# A nanobody against a GNAT acetyltransferase domain

The target, an acetyltransferase (GNAT) domain-containing protein from Arthrobacter, poses a problem of mixed chemistry. Its site runs across strands, loops and helices where tryptophans and aliphatic side chains lie among charged and polar groups. A binder must cover the oily surfaces while compensating the polar groups for the water they lose.

Target sequence: MARWHWSCRSITTPEAWTLLLGIWYDGVIIGCQDIGAKDFSVLKTVSTGSWLKQSAQGLGLGKEMRAAVVSYAFDHLRADIAESEAAAWNEKSLGVSRALGYELNGTYRTNWGPKVEEVQRVRLTPETFKRPNWTLKVEGHEPWARFLGLD

Starting nanobody: QVQLVESGGGLVQAGGSLRLSCAASGRTFSLIVMGWFRQAPGKEREFVAAIILEVDLTYYADSVKGRFTISRDNAKNTVYLQMNSLKPEDTAVYYCAAAVRLRGDPDFLRRADYWGQGTQVTVSS

A model of the two together, with the target as the first chain:
Amino acid sequence: MARWHWSCRSITTPEAWTLLLGIWYDGVIIGCQDIGAKDFSVLKTVSTGSWLKQSAQGLGLGKEMRAAVVSYAFDHLRADIAESEAAAWNEKSLGVSRALGYELNGTYRTNWGPKVEEVQRVRLTPETFKRPNWTLKVEGHEPWARFLGLD
Amino acid sequence: QVQLVESGGGLVQAGGSLRLSCAASGRTFSLIVMGWFRQAPGKEREFVAAIILEVDLTYYADSVKGRFTISRDNAKNTVYLQMNSLKPEDTAVYYCAAAVRLRGDPDFLRRADYWGQGTQVTVSS
């Protein structure tokens, strides 16, 4: 059974914060996820990034990781929007986004010298989120919410 | 601002070893991940290895897995790349990179926020 554990290193003010989450499966760290926001009290928008060990890929854990952090953002942080992005060629990441109900949100270019890379932006709302059939158990939310001024 | 300075490159015979260092200075508290890329003449820059600093999670390109090891010291401002069993195809300029976010890519340093100047590694037969 996967256990999601908040092993956090935060660079935070209420106006600009990033929360780093370790992902533990049977006592072994298998990945990390960050979640961050700027001007969250006004914009109600979070962004996420993730990394999963190669040995843990292909087991559906990437989808579960993203579903967990997005559920936290929508249900406890009361975010209106969750954003993410991936290189346009990254079928694995875009597949996870699609499976969770993310919609395409435009592209932009970046210089991966000398190569131009296209980055696909995606966004999700509580209404479009394809929610999992499990329930997220959250611990440690209240001190974090108070620090961010969310009460 | 973060500055990254690589060292430890040089000329080595095939089968030999080198250890690269990357020292980070400045506002390093914001860094989440550090790693290494390399670029041979006429080729695209390619991912080598990365480490997530708080939890020491590592990731390696297939071409170096089992031969290279990324690590960091207790000060957590310096990352090392131990390169063993070197081959001529490992010849390249090696770049240190660092990022303040994971970015959602499989090689999460491809859009790193900070890059070093590079150090040359040359492997002769």
């Amino acid at each position: 059974m996967a256990r999601w554990h908040w092993s956090c290193r935060s660079i935070t003010t209420p106006e600009a914060w990033t929360l780093l989450l370790g992902i533990w499966y049977d006592g072994v760290i298998i990945g990390c996820q960050d979640i961050g926001a700027k001007d969250f009290s006004v914009l109600k928008t979070v962004s996420t990034g993730s990394w999963l060990k190669q040995s843990a890929q292909g087991l559906g854990l990437g989808k579960e990781m993203r579903a967990a952090v997005v559920s936290y953002a929508f249900d406890h942080l009361r975010a209106d929007i969750a954003e993410s992005e991936a290189a346009a060629w990254n079928e694995k990441s875009l597949g996870v986004s699609r499976a969770l109900g993310y919609e395409l949100n435009g592209t932009y270019r970046t210089n991966w010298g000398p190569k131009v890379e296209e980055v696909q932006r995606v966004r999700l709302t509580p209404e479009t989120f394809k929610r999992p059939n499990w329930t997220l158990k959250v611990e440690g939310h209240e001190p974090w919410a108070r620090f961010l001024g969310l009460d | 601002q973060v500055q990254l300075v690589e060292s430890g490159g040089g000329l080595v015979q095939a089968g030999g070893s080198l250890r690269l260092s990357c020292a980070a200075s400045g506002r390093t508290f914001s860094l989440i991940v550090m790693g290494w890329f390399r670029q041979a003449p006429g080729k695209e820059r390619e991912f080598v290895a990365a480490i997530i600093l708080e939890v020491d999670l590592t990731y390696y390109a297939d071409s170096v897995k089992g031969r290279f090891t990324i690590s960091r010291d207790n000060a957590k401002n310096t990352v090392y790349l131990q390169m063993n069993s070197l081959k001529p195809e490992d010849t390249a300029v090696y770049y240190c990179a660092a990022a303040v976010r994971l970015r959602g890519d499989p090689d999460f340093l491809r859009r790193a926020d900070y890059w070093g100047q590079g150090t040359q590694v040359t492997v002769s037969s």

All structures and verdicts on binding here are computed, not measured. Numbering is sequential along each chain and follows no antibody scheme.

## The CDR2 patch and its CDR3 neighbours

The first mutant combines Glu54Gln and Tyr59Asn in the binder's CDR2 loop. Glu54 lies against target Leu20 and forms a salt bridge with Arg9, while Tyr59 touches target Trp51 and hydrogen-bonds to target Gln54. Predicted binding is about the same, so the starting design stays. The glutamine still touches Arg9 and the asparagine Trp51, but the salt bridge and hydrogen bond disappear. They may be dispensable, or offset by a new backbone bond from binder Pro106 to Trp51.

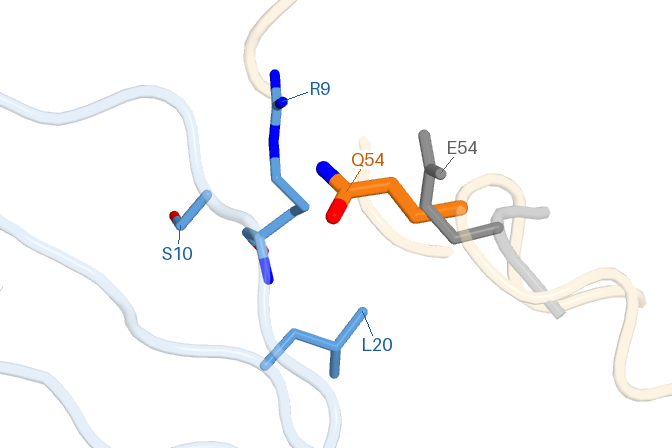
Glu54Gln beside target Arg9 and Leu20, with the old side chain in gray, the new one in orange and target residues in blue. Throughout, dashed lines are the polar contacts of just the one model drawn; the text follows the consensus of the predictions, so the two can differ.

Binder Leu57 rests on target Ile29, Gly31 and Trp51, and Arg110 in CDR3 lies against target Trp89 and Trp112 while pairing with Glu117. With Leu57Trp and Arg110Ile, the design is far less likely to bind, by the model. No reliable pose emerges, so contacts cannot tell whether added bulk or lost charge is responsible.

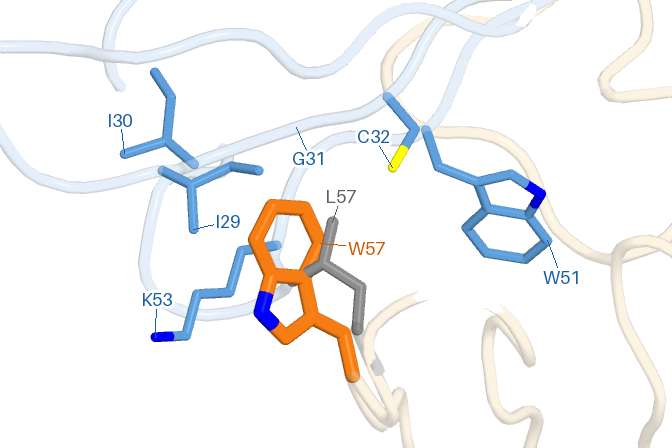
Leu57Trp near target Ile29, Gly31 and Trp51.

## Around target Asp34 and Trp51

Arg101Gly and Phe108Tyr both alter CDR3. Arg101 forms a salt bridge with target Asp34 and hydrogen-bonds to the side chain and backbone of Ser47, while Phe108 leans on target Trp51. The mutant ranks worse. Its placement is uncertain, but glycine cannot replace the arginine's polar contacts, which is a plausible cause.

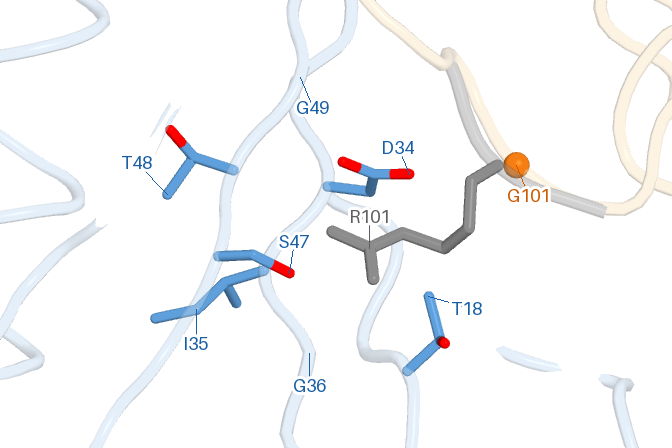
Arg101Gly with target Asp34 and Ser47.

The next mutant pairs Arg101Asn, at that same polar site, with Ile52Met in CDR2, where the isoleucine covers target Cys32 and Trp51. Predicted affinity decreases. Methionine keeps both partners, whereas asparagine hardly reaches Asp34, probably being too short as well as uncharged.

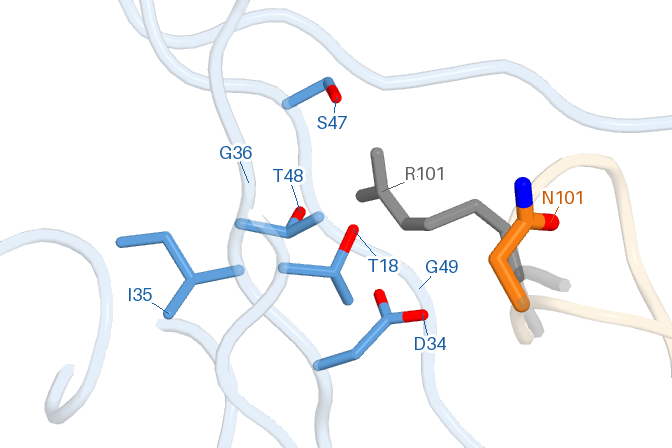
Arg101Asn with target Thr18, Asp34 and Ser47.

Ile32Leu changes a CDR1 contact with target Leu20, and the accompanying Phe108Met replaces the ring that meets target Trp51. The modelled interaction is essentially unchanged, and neither swap is kept. Leucine still meets Leu20, while methionine finds no lasting partner, suggesting that the Phe108 ring contributes little.

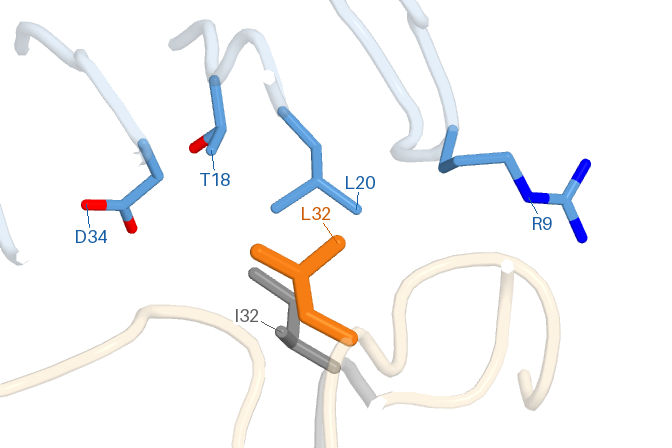
Ile32Leu beside target Thr18 and Leu20.

Ile52Phe and Arg101Gly return to the binder residues facing target Cys32 and Trp51, and Asp34 and Ser47, respectively. Predicted binding is weaker. Phenylalanine retains the isoleucine's partners, but glycine only grazes Asp34, the nanobody shifts, and its Arg110 loses the salt bridge to target Glu117. The missing Arg101 side chain is again a likely cause.

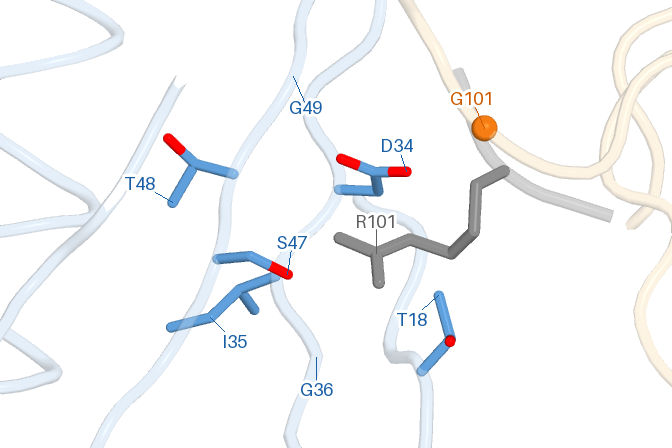
Arg101Gly near target Asp34, Ser47 and Gly49.

Another mutant carries Leu57Tyr, Phe108Thr and Arg111Asn. The leucine and phenylalanine both touch target Trp51, while Arg111 in CDR3 pairs with target Glu85 and rests on Thr110 and Val119. It ranks worse. Tyrosine contacts target Ile29, Trp51 and Lys53, threonine has no stable partner, and asparagine moves to target Trp112. Losing the salt bridge may matter, although no swap is tested alone.

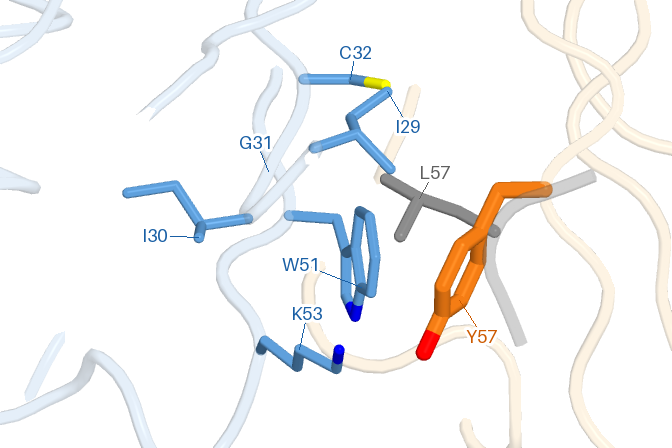
Leu57Tyr among target Ile29, Trp51 and Lys53.

Phe29Gln, at the CDR1 contact with target Ile11, comes with Arg101Ser, opposite target Asp34 and Ser47. The modelled interaction gets weaker. Glutamine stays on Ile11, but serine scarcely meets Asp34, suggesting that a small hydroxyl group cannot stand in for arginine's reach and charge.

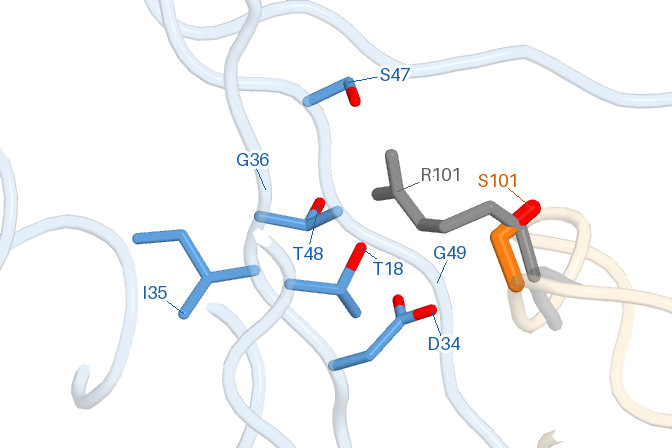
Arg101Ser with target Asp34 and Ser47.

## CDR3 between target Ser50 and Asn90

Asp105Gly and Phe108Glu change the middle of CDR3. Asp105 only brushes target Ser50, Ala87 and Asn90, and Phe108 sits on target Trp51. Predicted affinity increases, making this the best design so far, and both swaps carry forward.

The Gly105 backbone now hydrogen-bonds to target Trp51 and the Ser50 backbone, which binder Arg103 also engages. Glu108 lies against target Ala86 and Ala87, bonding to the Ala87 backbone and to Asn90. Glycine may let the loop settle closer while the carboxylate finds hydrogen-bond donors, but their contributions cannot be separated.

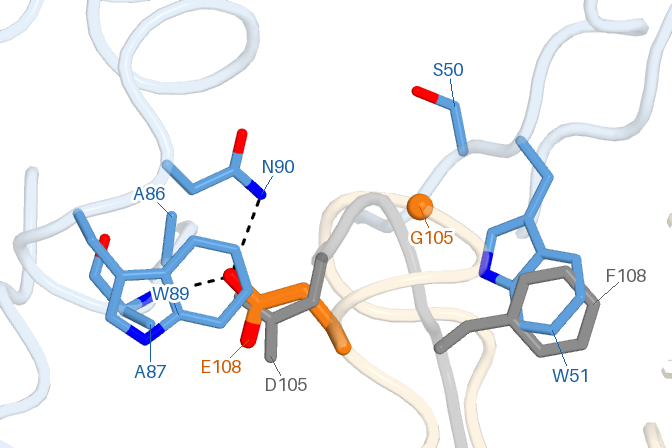
Phe108Glu and Asp105Gly with target Ser50, Trp51, Ala87 and Asn90.

On this background come Phe29His, Arg101Ala and Pro106Ser, replacing residues that touch target Ile11, Asp34 and Trp51, respectively. Predicted binding is much weaker. Histidine keeps Ile11 and adds a backbone bond to target Arg9, but alanine barely reaches Asp34 and serine makes no persistent contact. Backbone bonds from binder Arg103 to Ser50 and Gly105 to Trp51 also vanish, so losing proline's rigidity may compound the loss of arginine.

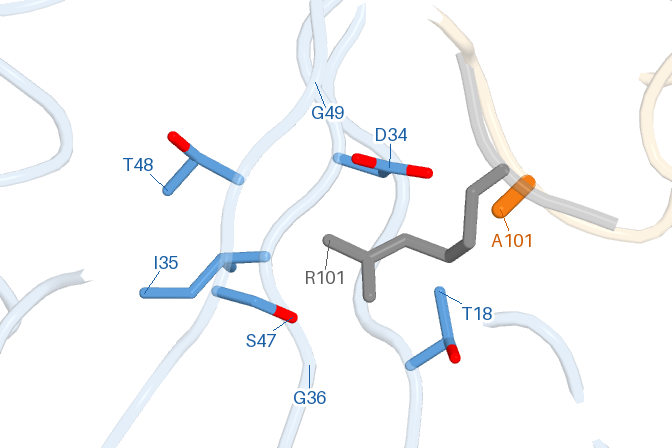
Arg101Ala with target Asp34 and Ser47.

Glu108Trp, Leu109Ile and Arg110Ile replace consecutive CDR3 residues. Glu108 bonds to target Ala87 and Asn90, Leu109 touches target Trp51, and Arg110 engages target Trp89, Trp112 and Glu117. By the model, this mutant is less likely to bind. Trp108 turns to target Gln54, Ile109 meets Trp112, and Ile110 has no regular partner. Framework residues Phe37 and Arg45 also lose their packing against Trp112. The new nonpolar contacts apparently fail to repay these losses.

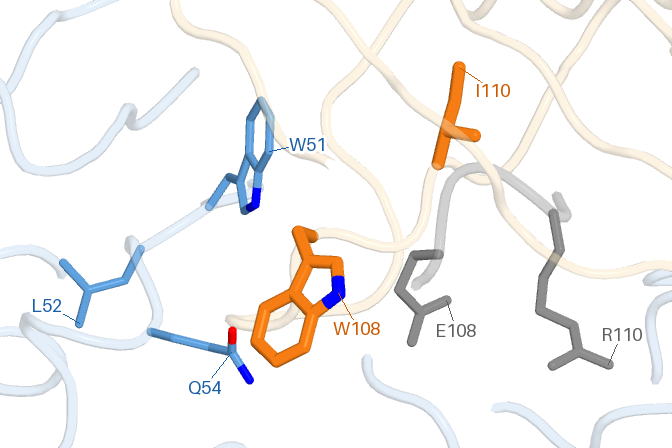
Glu108Trp and Arg110Ile with target Trp51, Leu52 and Gln54, the old binder overlaid on the new pose.

Phe29Leu alters the contact with target Ile11, while Gly104Asp adds a side chain where the CDR3 backbone bonds to target Asn90. The modelled interaction gets stronger, and both swaps join the best design so far. Leucine remains on Ile11. Asp104 keeps the Asn90 bond and adds a salt bridge to target Arg66, with hydrogen bonds to Ser93 and the Ser50 backbone. A carboxylate suits this cluster of positive charge and donors, making it the likelier contributor, though it is never tested alone.

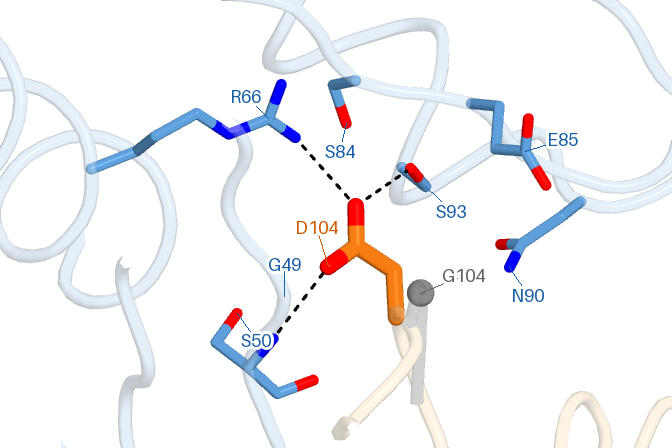
Gly104Asp among target Ser50, Arg66, Asn90 and Ser93.

## Along the Trp51 strand and across to Arg9

In CDR2, Ile51Ser changes a residue with no consistent target contact, and Tyr59His changes one that now lies along target Trp51, Leu52 and Lys53. The mutant ranks about level and is not kept. Both new residues only skim Trp51, again suggesting that the tyrosine's packing is dispensable.

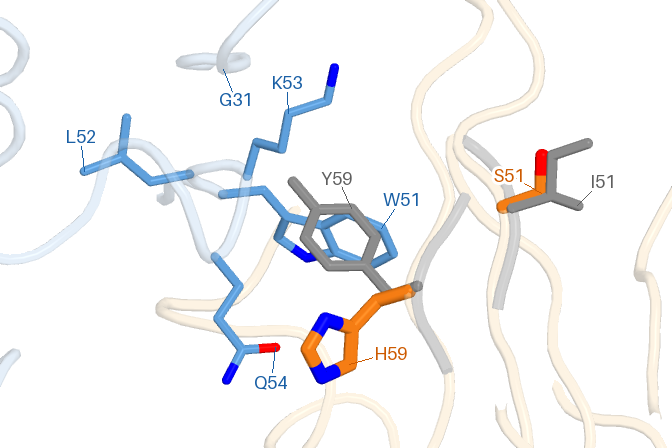
Tyr59His and Ile51Ser near target Trp51, Lys53 and Gln54.

Tyr59His appears again at that patch, now with Val100Pro and Arg103Gly in CDR3. Val100 has no steady partner, and the Arg103 backbone bonds to target Trp51. Predicted binding is stronger, and all three swaps carry forward. His59 makes only glancing contact, Pro100 grazes target Thr18, and Gly103 bonds backbone to backbone with target Ser50. The CDR3 swaps may favor a suitable loop shape. Contacts alone do not explain the gain, since the preceding mutant makes the same Ser50 bond.

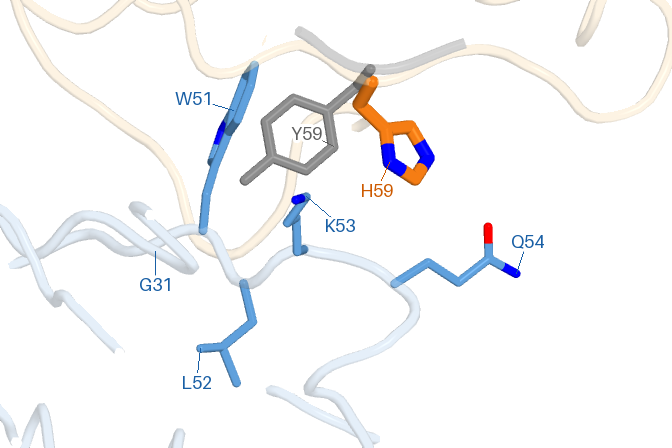
Tyr59His beside target Trp51, Leu52, Lys53 and Gln54.

Gly103Phe, Gly105Asn and Pro106Tyr replace the glycines bonded to the target's Ser50 backbone and the proline resting on its Trp51. Predicted affinity decreases. Tyrosine keeps Trp51 and asparagine meets target Trp89, but the glycines' backbone bonds are lost, as is the salt bridge from binder Arg101 to target Asp34. Together, the larger residues probably disturb the loop's fit.

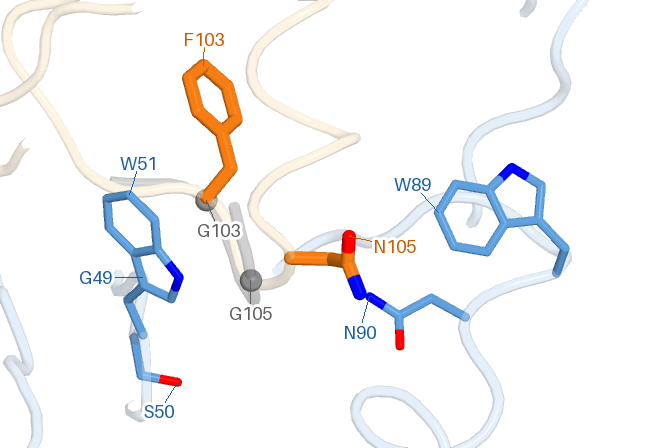
Gly105Asn and Gly103Phe with target Ser50, Trp51 and Trp89.

Glu54Lys reverses the charge paired with target Arg9, and Gly103Glu changes a glycine bonded to target Ser50. This mutant ranks far worse. Lysine leaves Arg9 and lies on target Cys8 and Leu20, while glutamate hardly touches Ser50. Because neutral glutamine is tolerated at binder position 54, repulsion from Arg9 or disruption of CDR3 is a likelier cause than the missing salt bridge alone.

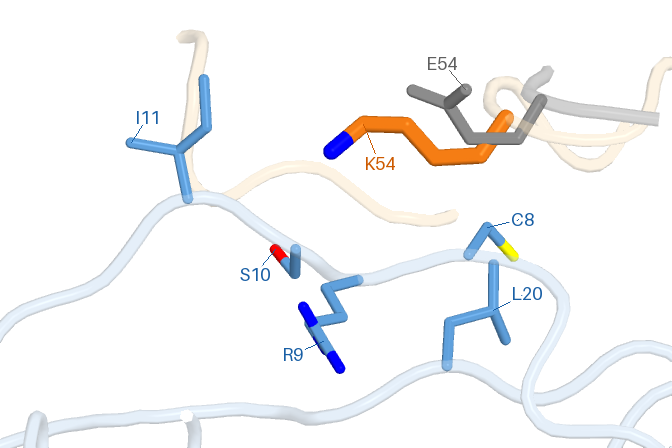
Glu54Lys near target Cys8, Arg9 and Leu20.

## The interface as a whole

The best design overall carries Phe29Leu, Tyr59His, Val100Pro, Arg103Gly, Gly104Asp, Asp105Gly and Phe108Glu. It ranks far better than the start, and its interface is predicted with confidence.

Its sequence: QVQLVESGGGLVQAGGSLRLSCAASGRTLSLIVMGWFRQAPGKEREFVAAIILEVDLTHYADSVKGRFTISRDNAKNTVYLQMNSLKPEDTAVYYCAAAPRLGDGPDELRRADYWGQGTQVTVSS

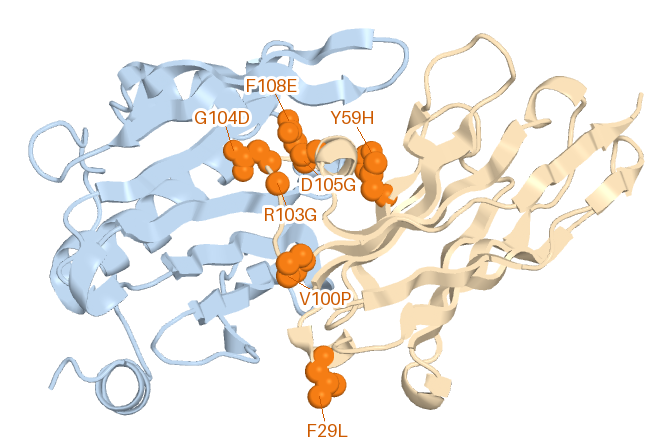
The whole complex, with the target in pale blue, the binder in pale orange and side chains that differ from the start as orange spheres.

The predictions favor a CDR3 that matches the target's polar groups. Binder position 101 calls for arginine, facing target Asp34 and Ser47: every mutant replacing it ranks worse, though each carries other swaps too. Carboxylates suit position 104, beside target Arg66 and Ser93, and position 108, beside target Ala87 and Asn90. Glycines at 103 and 105, followed by Pro106, fit along target Ser50 and Trp51.

Around this core, the favored design keeps aliphatic Ile52, Leu57 and Leu102 on target Trp51, framework Phe37 and Trp115 on target Trp112, and Arg110 and Arg111 paired with target Glu117 and Glu85. Binder positions 29, 32 and 59 appear more permissive. The predictions disfavor combinations that shorten Arg101, strip the charge from 110 or 111, crowd positions 103, 105 and 106, or put a positive charge opposite target Arg9.